Scientist: The target is a VapC family toxin of a type II toxin-antitoxin system from Anaerolineae: MKSKFDVLIDSDAFVGWLLPADAHADHATKQFLAFEQSSTAIVTTNWVIAETATVLSHRKGQDLARLFLSMMEEGKFPIIRIDERLEEEAFAVFKTQEKKGTSMTDCANVAVMQRFAISYIYSFDRFYKHQRLDFEVVSS

The starting binder is a nanobody, numbered sequentially along its chain: EVQLVESGGGLVQTGDSLRLSCAASGSTFDHSRIAWFRQAPGKQRELVARVYFDGDTAYADFAKVRFTISRDTAKQTVYLQMSSLRPEDTAVYYCAVMSFSSSYWGQGTQVTVSS

What is the site like?

Colleague: It is a largely helical, hydrophobic surface around the target's Trp17, Leu18, Phe32 and Met71, bordered by charged Asp26, Glu36 and Lys60. All structures and binding outcomes here are computed, not measured. Each variant is compared with the template, the best design so far.

Scientist: Would F53D in CDR2 with F100M in CDR3 make a stronger or weaker candidate?

Colleague: Much weaker, the predictions say. The binder's Phe53 lies against target Trp17, Leu18, Leu67 and Met71, whereas aspartate only grazes Leu67. Methionine keeps part of Phe100's hydrophobic pocket but loses target Leu18, Phe68, Met72 and Phe77. Both losses probably matter.

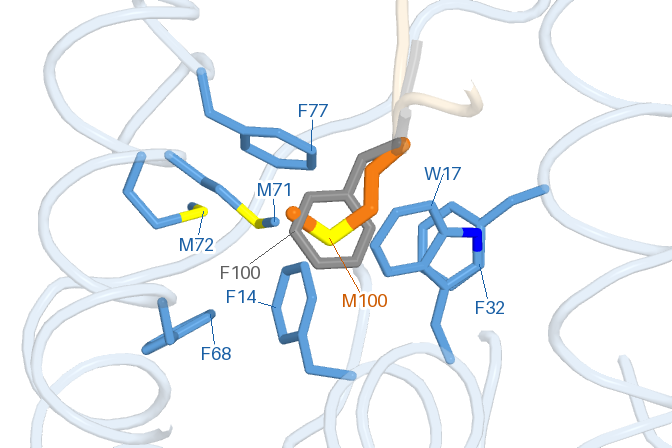
F100M beside target Trp17, Phe32 and Met71, with the old side chain gray, the new orange and target residues blue. Here and below, any dashes link polar atoms that lie close in one sampled model; the text follows the consensus of the predictions, so the two can differ.

Scientist: Claim: a variant with R50N and Y52F in CDR2, plus F100I, binds about as well as the template. True or false?

Colleague: False; it is predicted to bind worse. Asparagine gives up Arg50's salt bridge to target Asp26 and hydrogen bond to Thr29. Phe52 preserves tyrosine's packing on target Leu18 and Pro20, but the smaller Ile100 reaches less of the pocket.

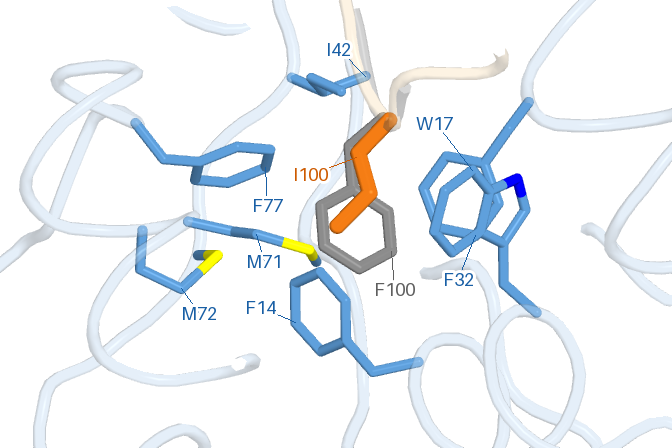
F100I with target Phe14, Trp17, Phe32 and Phe77.

Scientist: Could F53Y with F100Y weaken the interaction?

Colleague: Yes, greatly, in the model. Tyr53 leaves target Trp17 and Met71. Tyr100 hydrogen-bonds to the backbone of target Met71 and Met72 but loses Phe14, Leu18 and Phe68. A hydroxyl may suit this greasy pocket poorly.

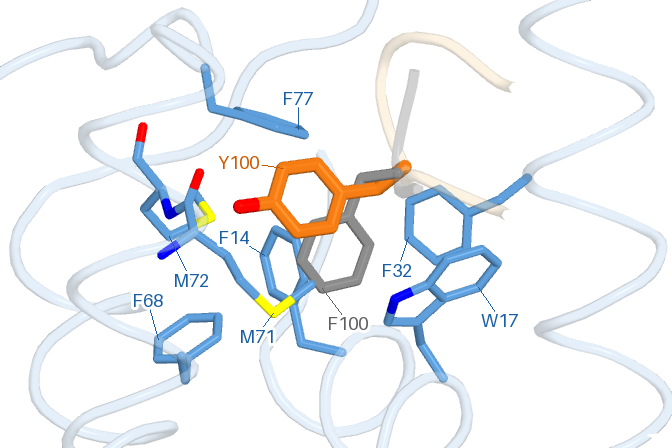
F100Y with target Phe14, Phe68, Met71 and Met72.

Scientist: Is a variant with D56F in CDR2, and F100I and S103K in CDR3, expected to keep, gain or lose binding?

Colleague: It is expected to lose a great deal, and no reliable complex emerges. The substitutions remove Asp56's salt bridge to target Lys60, Phe100's ring and the hydroxyl that Ser103 offers target Glu36, but their effects can't be separated.

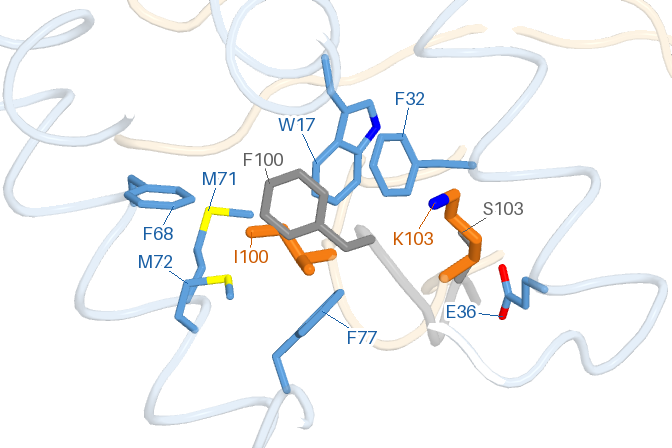
F100I and S103K with target Trp17, Phe32 and Glu36.

Scientist: Would H31N in CDR1 with M98I in CDR3 disrupt binding?

Colleague: Yes, the predicted disruption is severe. Asn31 makes fuller contact with target Leu67 than histidine does, but Ile98 keeps Leu33 while losing methionine's contact with Thr29. The binder's Ser103 also loses its backbone hydrogen bond to target Glu36. These modest changes don't fully explain the drop.

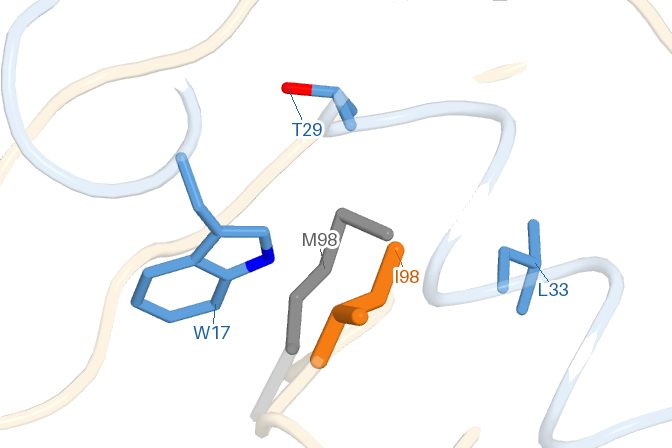
M98I with target Trp17, Thr29 and Leu33.

Scientist: Is F53Y with S102R in CDR3 a stronger or weaker candidate?

Colleague: Neither; the two designs look equivalent in prediction. Tyr53 trades target Trp17, Leu18 and Met71 for packing and a backbone hydrogen bond at Leu64. Arg102, like serine, only brushes target Glu36. This suggests F100Y was the costlier half of the earlier tyrosine pair.

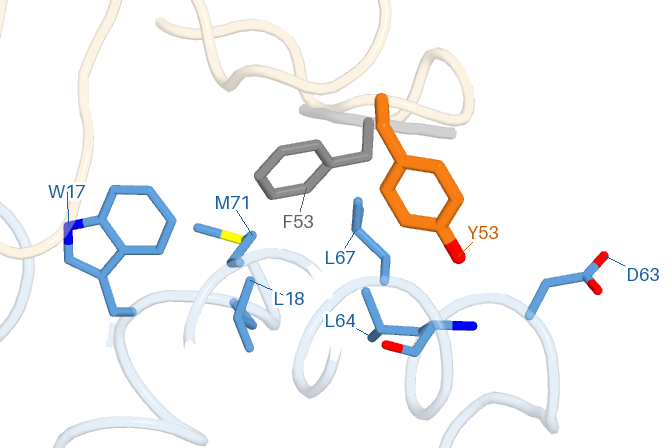
F53Y with target Leu18, Leu64 and Leu67.

Scientist: Claim: H31D, M98H and F100Y together leave binding about equal. True or false?

Colleague: False; modelled binding is far worse, with no dependable placement. Aspartate brings charge near target Leu67, while histidine and tyrosine add polarity where the binder's Met98 and Phe100 make nonpolar contacts. That mismatch is a plausible cause.

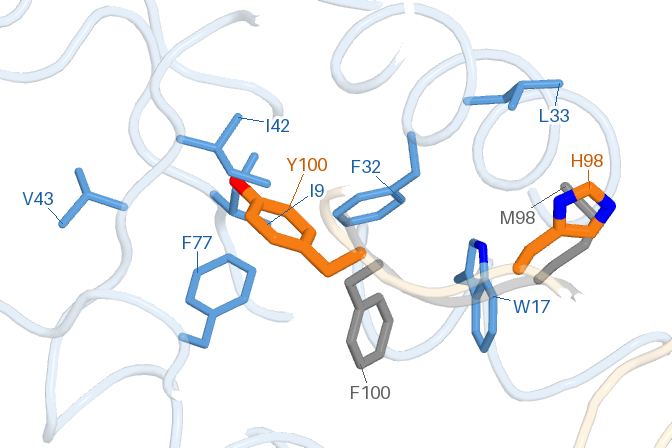
F100Y and M98H laid onto the earlier design's pose, near target Trp17, Phe32 and Leu33.

Scientist: Could R50G, Y52V and F100Y weaken the interaction?

Colleague: Yes, the predicted loss is large, and the pose is uncertain. Glycine cannot replace Arg50's polar bonds, and valine lacks the ring that Tyr52 lays on target Leu18 and Pro20. Tyr100 probably adds to the damage.

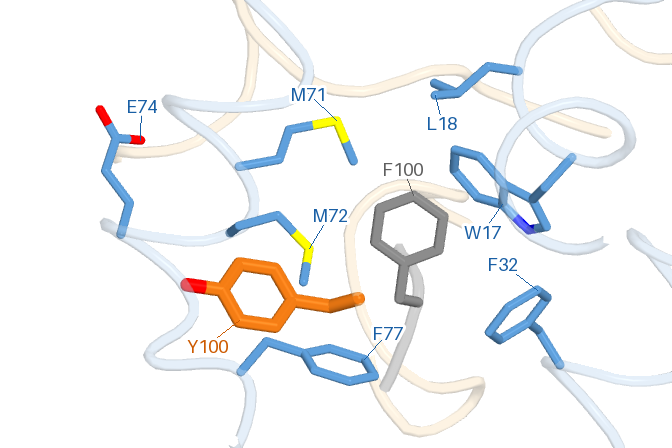
F100Y laid onto the earlier design's pose, near target Trp17, Met71 and Phe77.

Scientist: Should I34V in CDR1, with S99R and S101R in CDR3, keep, gain or lose binding?

Colleague: A gain is predicted, and this becomes the template. Ser101 only skims target Glu36, but Arg101 stretches along Ile42, Phe77 and Pro78 and hydrogen-bonds to the backbone of Gly75 and Lys76. Arginine suits such a spot, having a nonpolar stem and a hydrogen-donating tip. The binder's Ser102 also gains a backbone bond to target Glu36. Val34 and Arg99 add little or no contact, so Arg101 is the likeliest contributor, though it isn't tested alone.

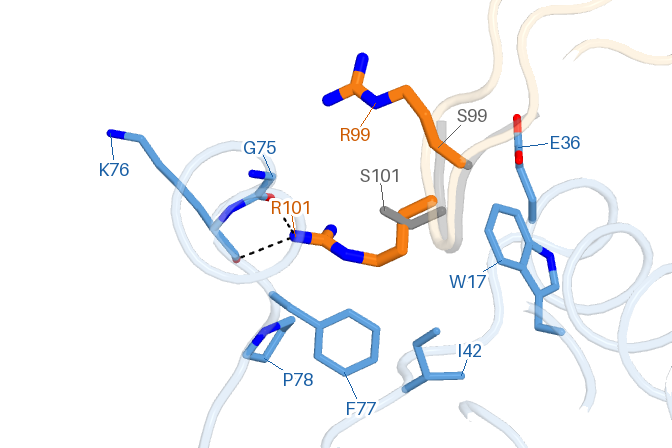
S101R and S99R with target Ile42, Gly75, Lys76, Phe77 and Pro78.

Scientist: Would A58L in CDR2, with M98F and S102T, disrupt binding?

Colleague: Yes, badly, by prediction, and no convincing pose is found. In the template, Ala58 makes no lasting contact, Met98 now rests on target Trp17, and Ser102's backbone bonds to Glu36. Every replacement is bulkier, so crowding is possible.

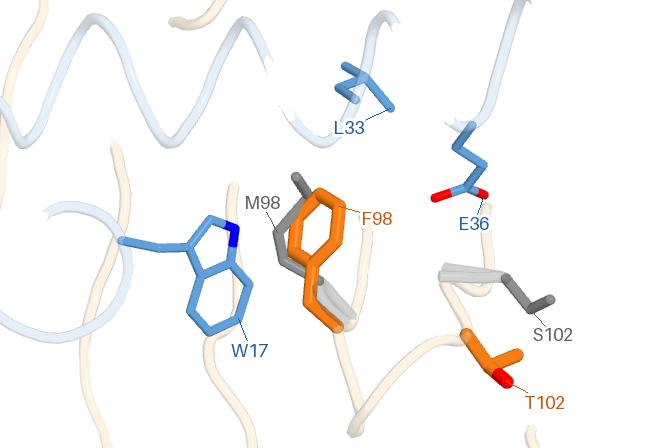
M98F and S102T laid onto the earlier design's pose, near target Trp17, Leu33 and Glu36.

Scientist: Would R33F in CDR1 with S103N be stronger or weaker?

Colleague: Neither; predicted binding is about level. Arg33 hydrogen-bonds to target Thr29 and the Trp17 backbone, whereas Phe33 packs against Trp17, Leu18, Leu67 and Met71. Asn103 preserves the bonds to target Glu36. However, the binder's Phe53 cedes Trp17 and Leu18, and its Arg50 loses the Asp26 salt bridge, so gains and losses may cancel.

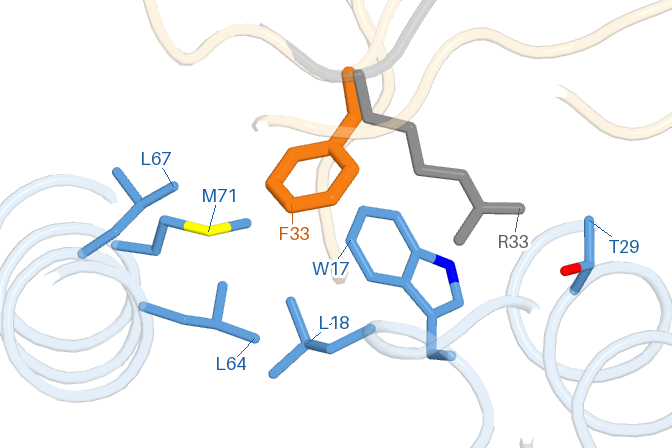
R33F with target Trp17, Leu18, Leu67 and Met71.

Scientist: Claim: T57P in CDR2 with S103D binds about as well as the template. True or false?

Colleague: False; it is computed to bind far worse. Asp103 loses serine's hydrogen bonds to target Glu36, plausibly because like charges repel. Neither residue at binder position 57 holds a contact, though proline could distort the loop. The binder's Arg33 also moves from target Trp17 to Met71 and Glu74, suggesting a shifted pose.

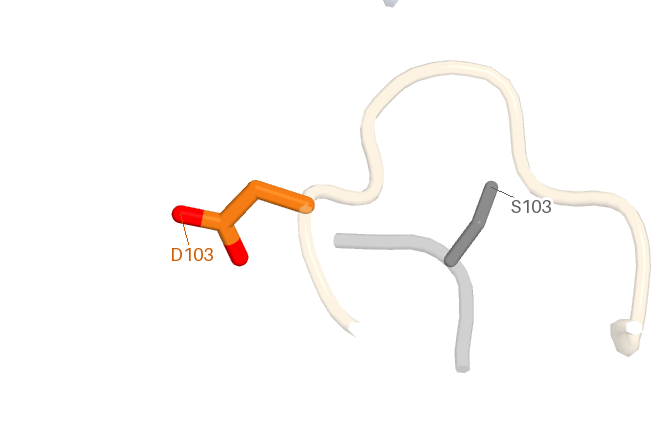
S103D with the old binder laid onto the new pose, and no target residue close enough to draw.

Scientist: Could M98W, F100L and S103K weaken the interaction?

Colleague: Yes, a steep decline is predicted, without a trustworthy complex. Tryptophan may be too large for Met98's place beside target Trp17, leucine lacks Phe100's broad ring, and lysine replaces the small Ser103 at target Glu36. No single culprit can be identified.

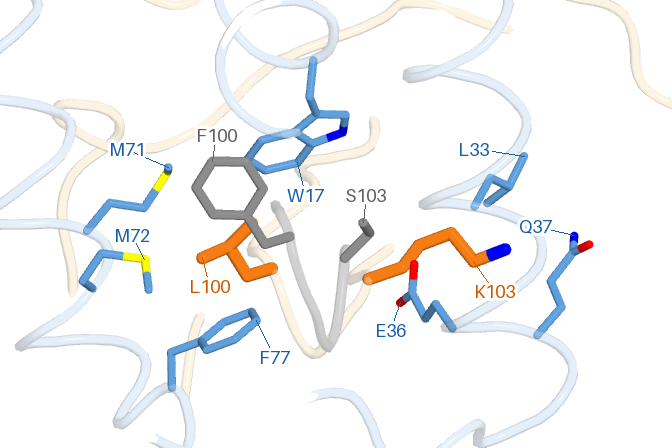
F100L and S103K with target Trp17, Glu36 and Met71.

Scientist: Is D56E with S102D and S103Y expected to keep, gain or lose binding?

Colleague: It is expected to lose binding. Glu56 retains the salt bridge to target Lys60. Tyr103 packs against target Leu33 and Glu36 and bonds to Leu33's backbone, but both serines' hydrogen bonds to Glu36 disappear. Asp102 also puts negative charge near that glutamate, which probably hurts.

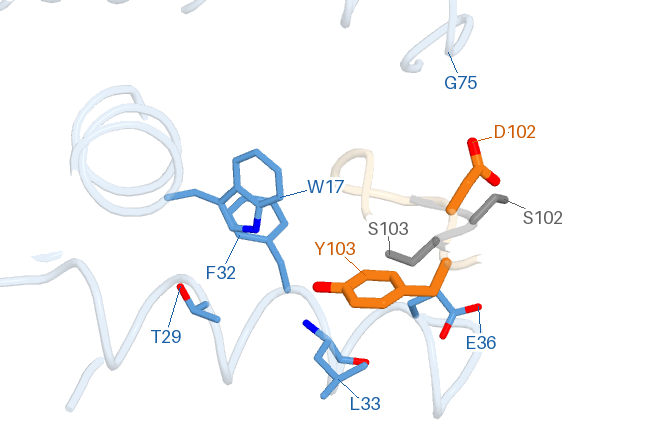
S103Y and S102D with target Leu33, Glu36 and Gly75.

Scientist: Would Y52R with S102Y disrupt binding?

Colleague: Yes, heavily, according to the model, which cannot settle on a pose. A charged side chain replaces Tyr52's ring on the target's nonpolar Leu18 and Pro20, and a bulky one replaces Ser102 beside Glu36. Either could be responsible.

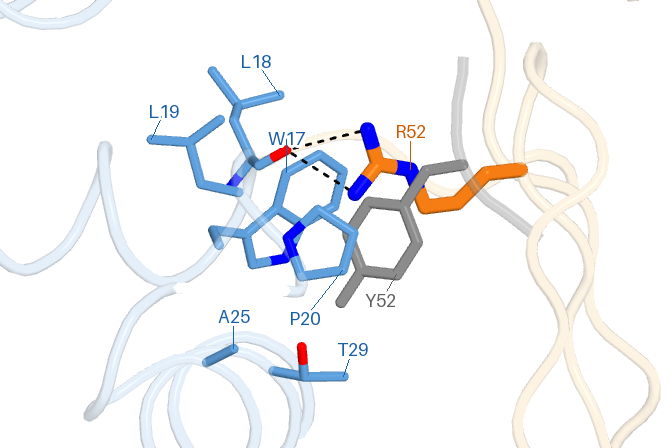
Y52R with target Leu18, Leu19 and Pro20.

Scientist: Is R33F with S102N a stronger or weaker candidate?

Colleague: Stronger, in prediction, and it becomes the template. Phe33 again exchanges arginine's hydrogen bonds for packing on target Trp17, Leu18, Leu67 and Met71, largely taking over from the binder's Phe53. Asn102 keeps the backbone bond to target Glu36. The ring suits this nonpolar patch, but R33F with S103N came out level, so the credit belongs to the pair.

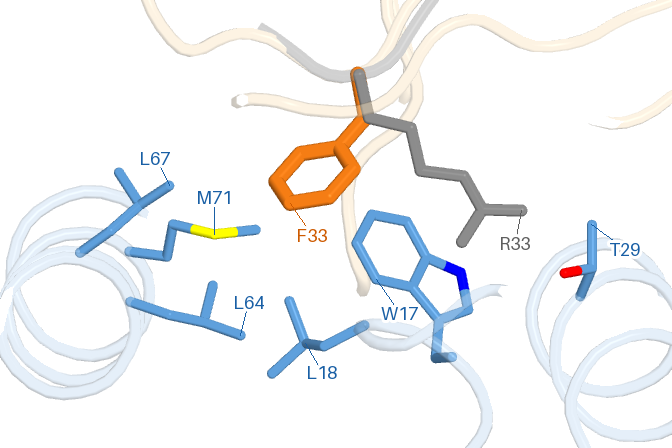
R33F with target Trp17, Leu18, Leu67 and Met71.

Scientist: Claim: D56L with R99Y leaves binding about equal. True or false?

Colleague: False; predicted binding falls. Leu56 still touches target Pro20 but cannot form aspartate's salt bridge with Lys60. Binder position 99 stays at the fringe with either residue, so the lost charge pair is the likelier reason.

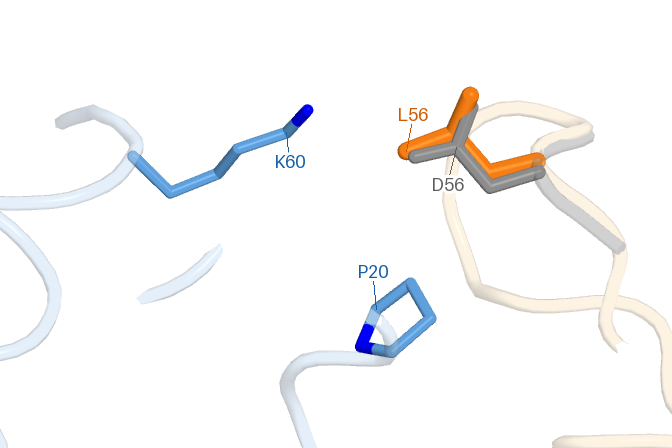
D56L with target Pro20 and Lys60.

Scientist: Could F33W with F53N weaken the interaction?

Colleague: Yes, sharply, in the prediction. Trp33 keeps target Trp17, Leu18 and Leu67 but loses Met71. Phe53 now lies on target Lys60, Leu64 and Leu67, while the small, polar Asn53 scarcely reaches Leu67. The binder's Asn102 also loses its bond to target Glu36. Poorer hydrophobic coverage probably contributes.

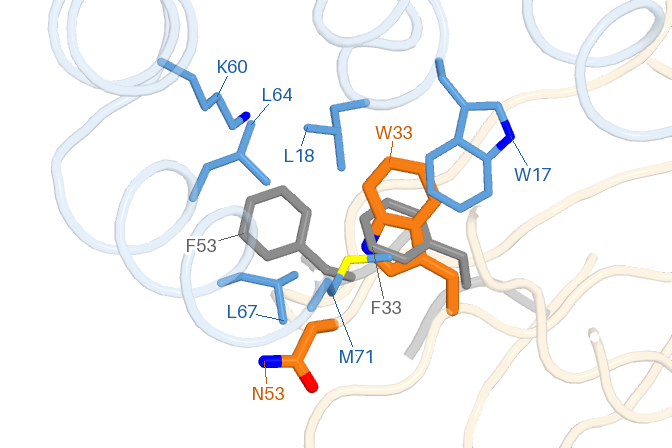
F33W and F53N with target Trp17, Leu64, Leu67 and Met71.

Scientist: Which design comes out best overall?

Colleague: The one carrying R33F, I34V, S99R, S101R and S102N, with a confidently modelled interface and better predicted binding than the start: EVQLVESGGGLVQTGDSLRLSCAASGSTFDHSFVAWFRQAPGKQRELVARVYFDGDTAYADFAKVRFTISRDTAKQTVYLQMSSLRPEDTAVYYCAVMRFRNSYWGQGTQVTVSS

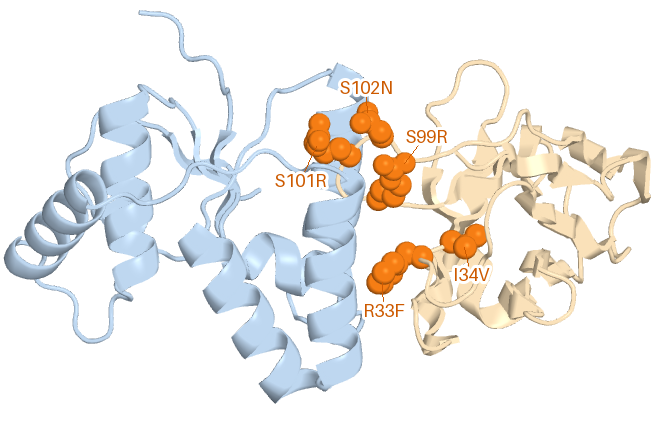
The final complex, with the target pale blue, the binder pale orange and side chains that differ from the start as orange spheres.

Scientist: What does this target want from a binder?

Colleague: The predictions favor a hydrophobic core with polar anchors around it. Binder position 100 is best kept as phenylalanine, in the pocket formed by target Phe14, Trp17, Phe32, Phe68 and their neighbors. Every variant replacing it fares worse, though all carry other substitutions too. Aromatic rings at binder positions 33, 52 and 53 cover the adjoining surface from target Trp17 and Pro20 to Leu67, with methionine at 98 alongside.

Around that core, the models favor binder Arg101 reaching the target's Gly75 to Pro78 stretch, Arg50 bonding to target Thr29, and acidic residues at 54 and 56 facing target Lys60. Small, neutral, polar residues at binder positions 102 and 103 preserve hydrogen bonds to target Glu36. The predictions argue against negative charge near that glutamate, bulky rings at binder position 98, and small polar replacements for the ring at 53.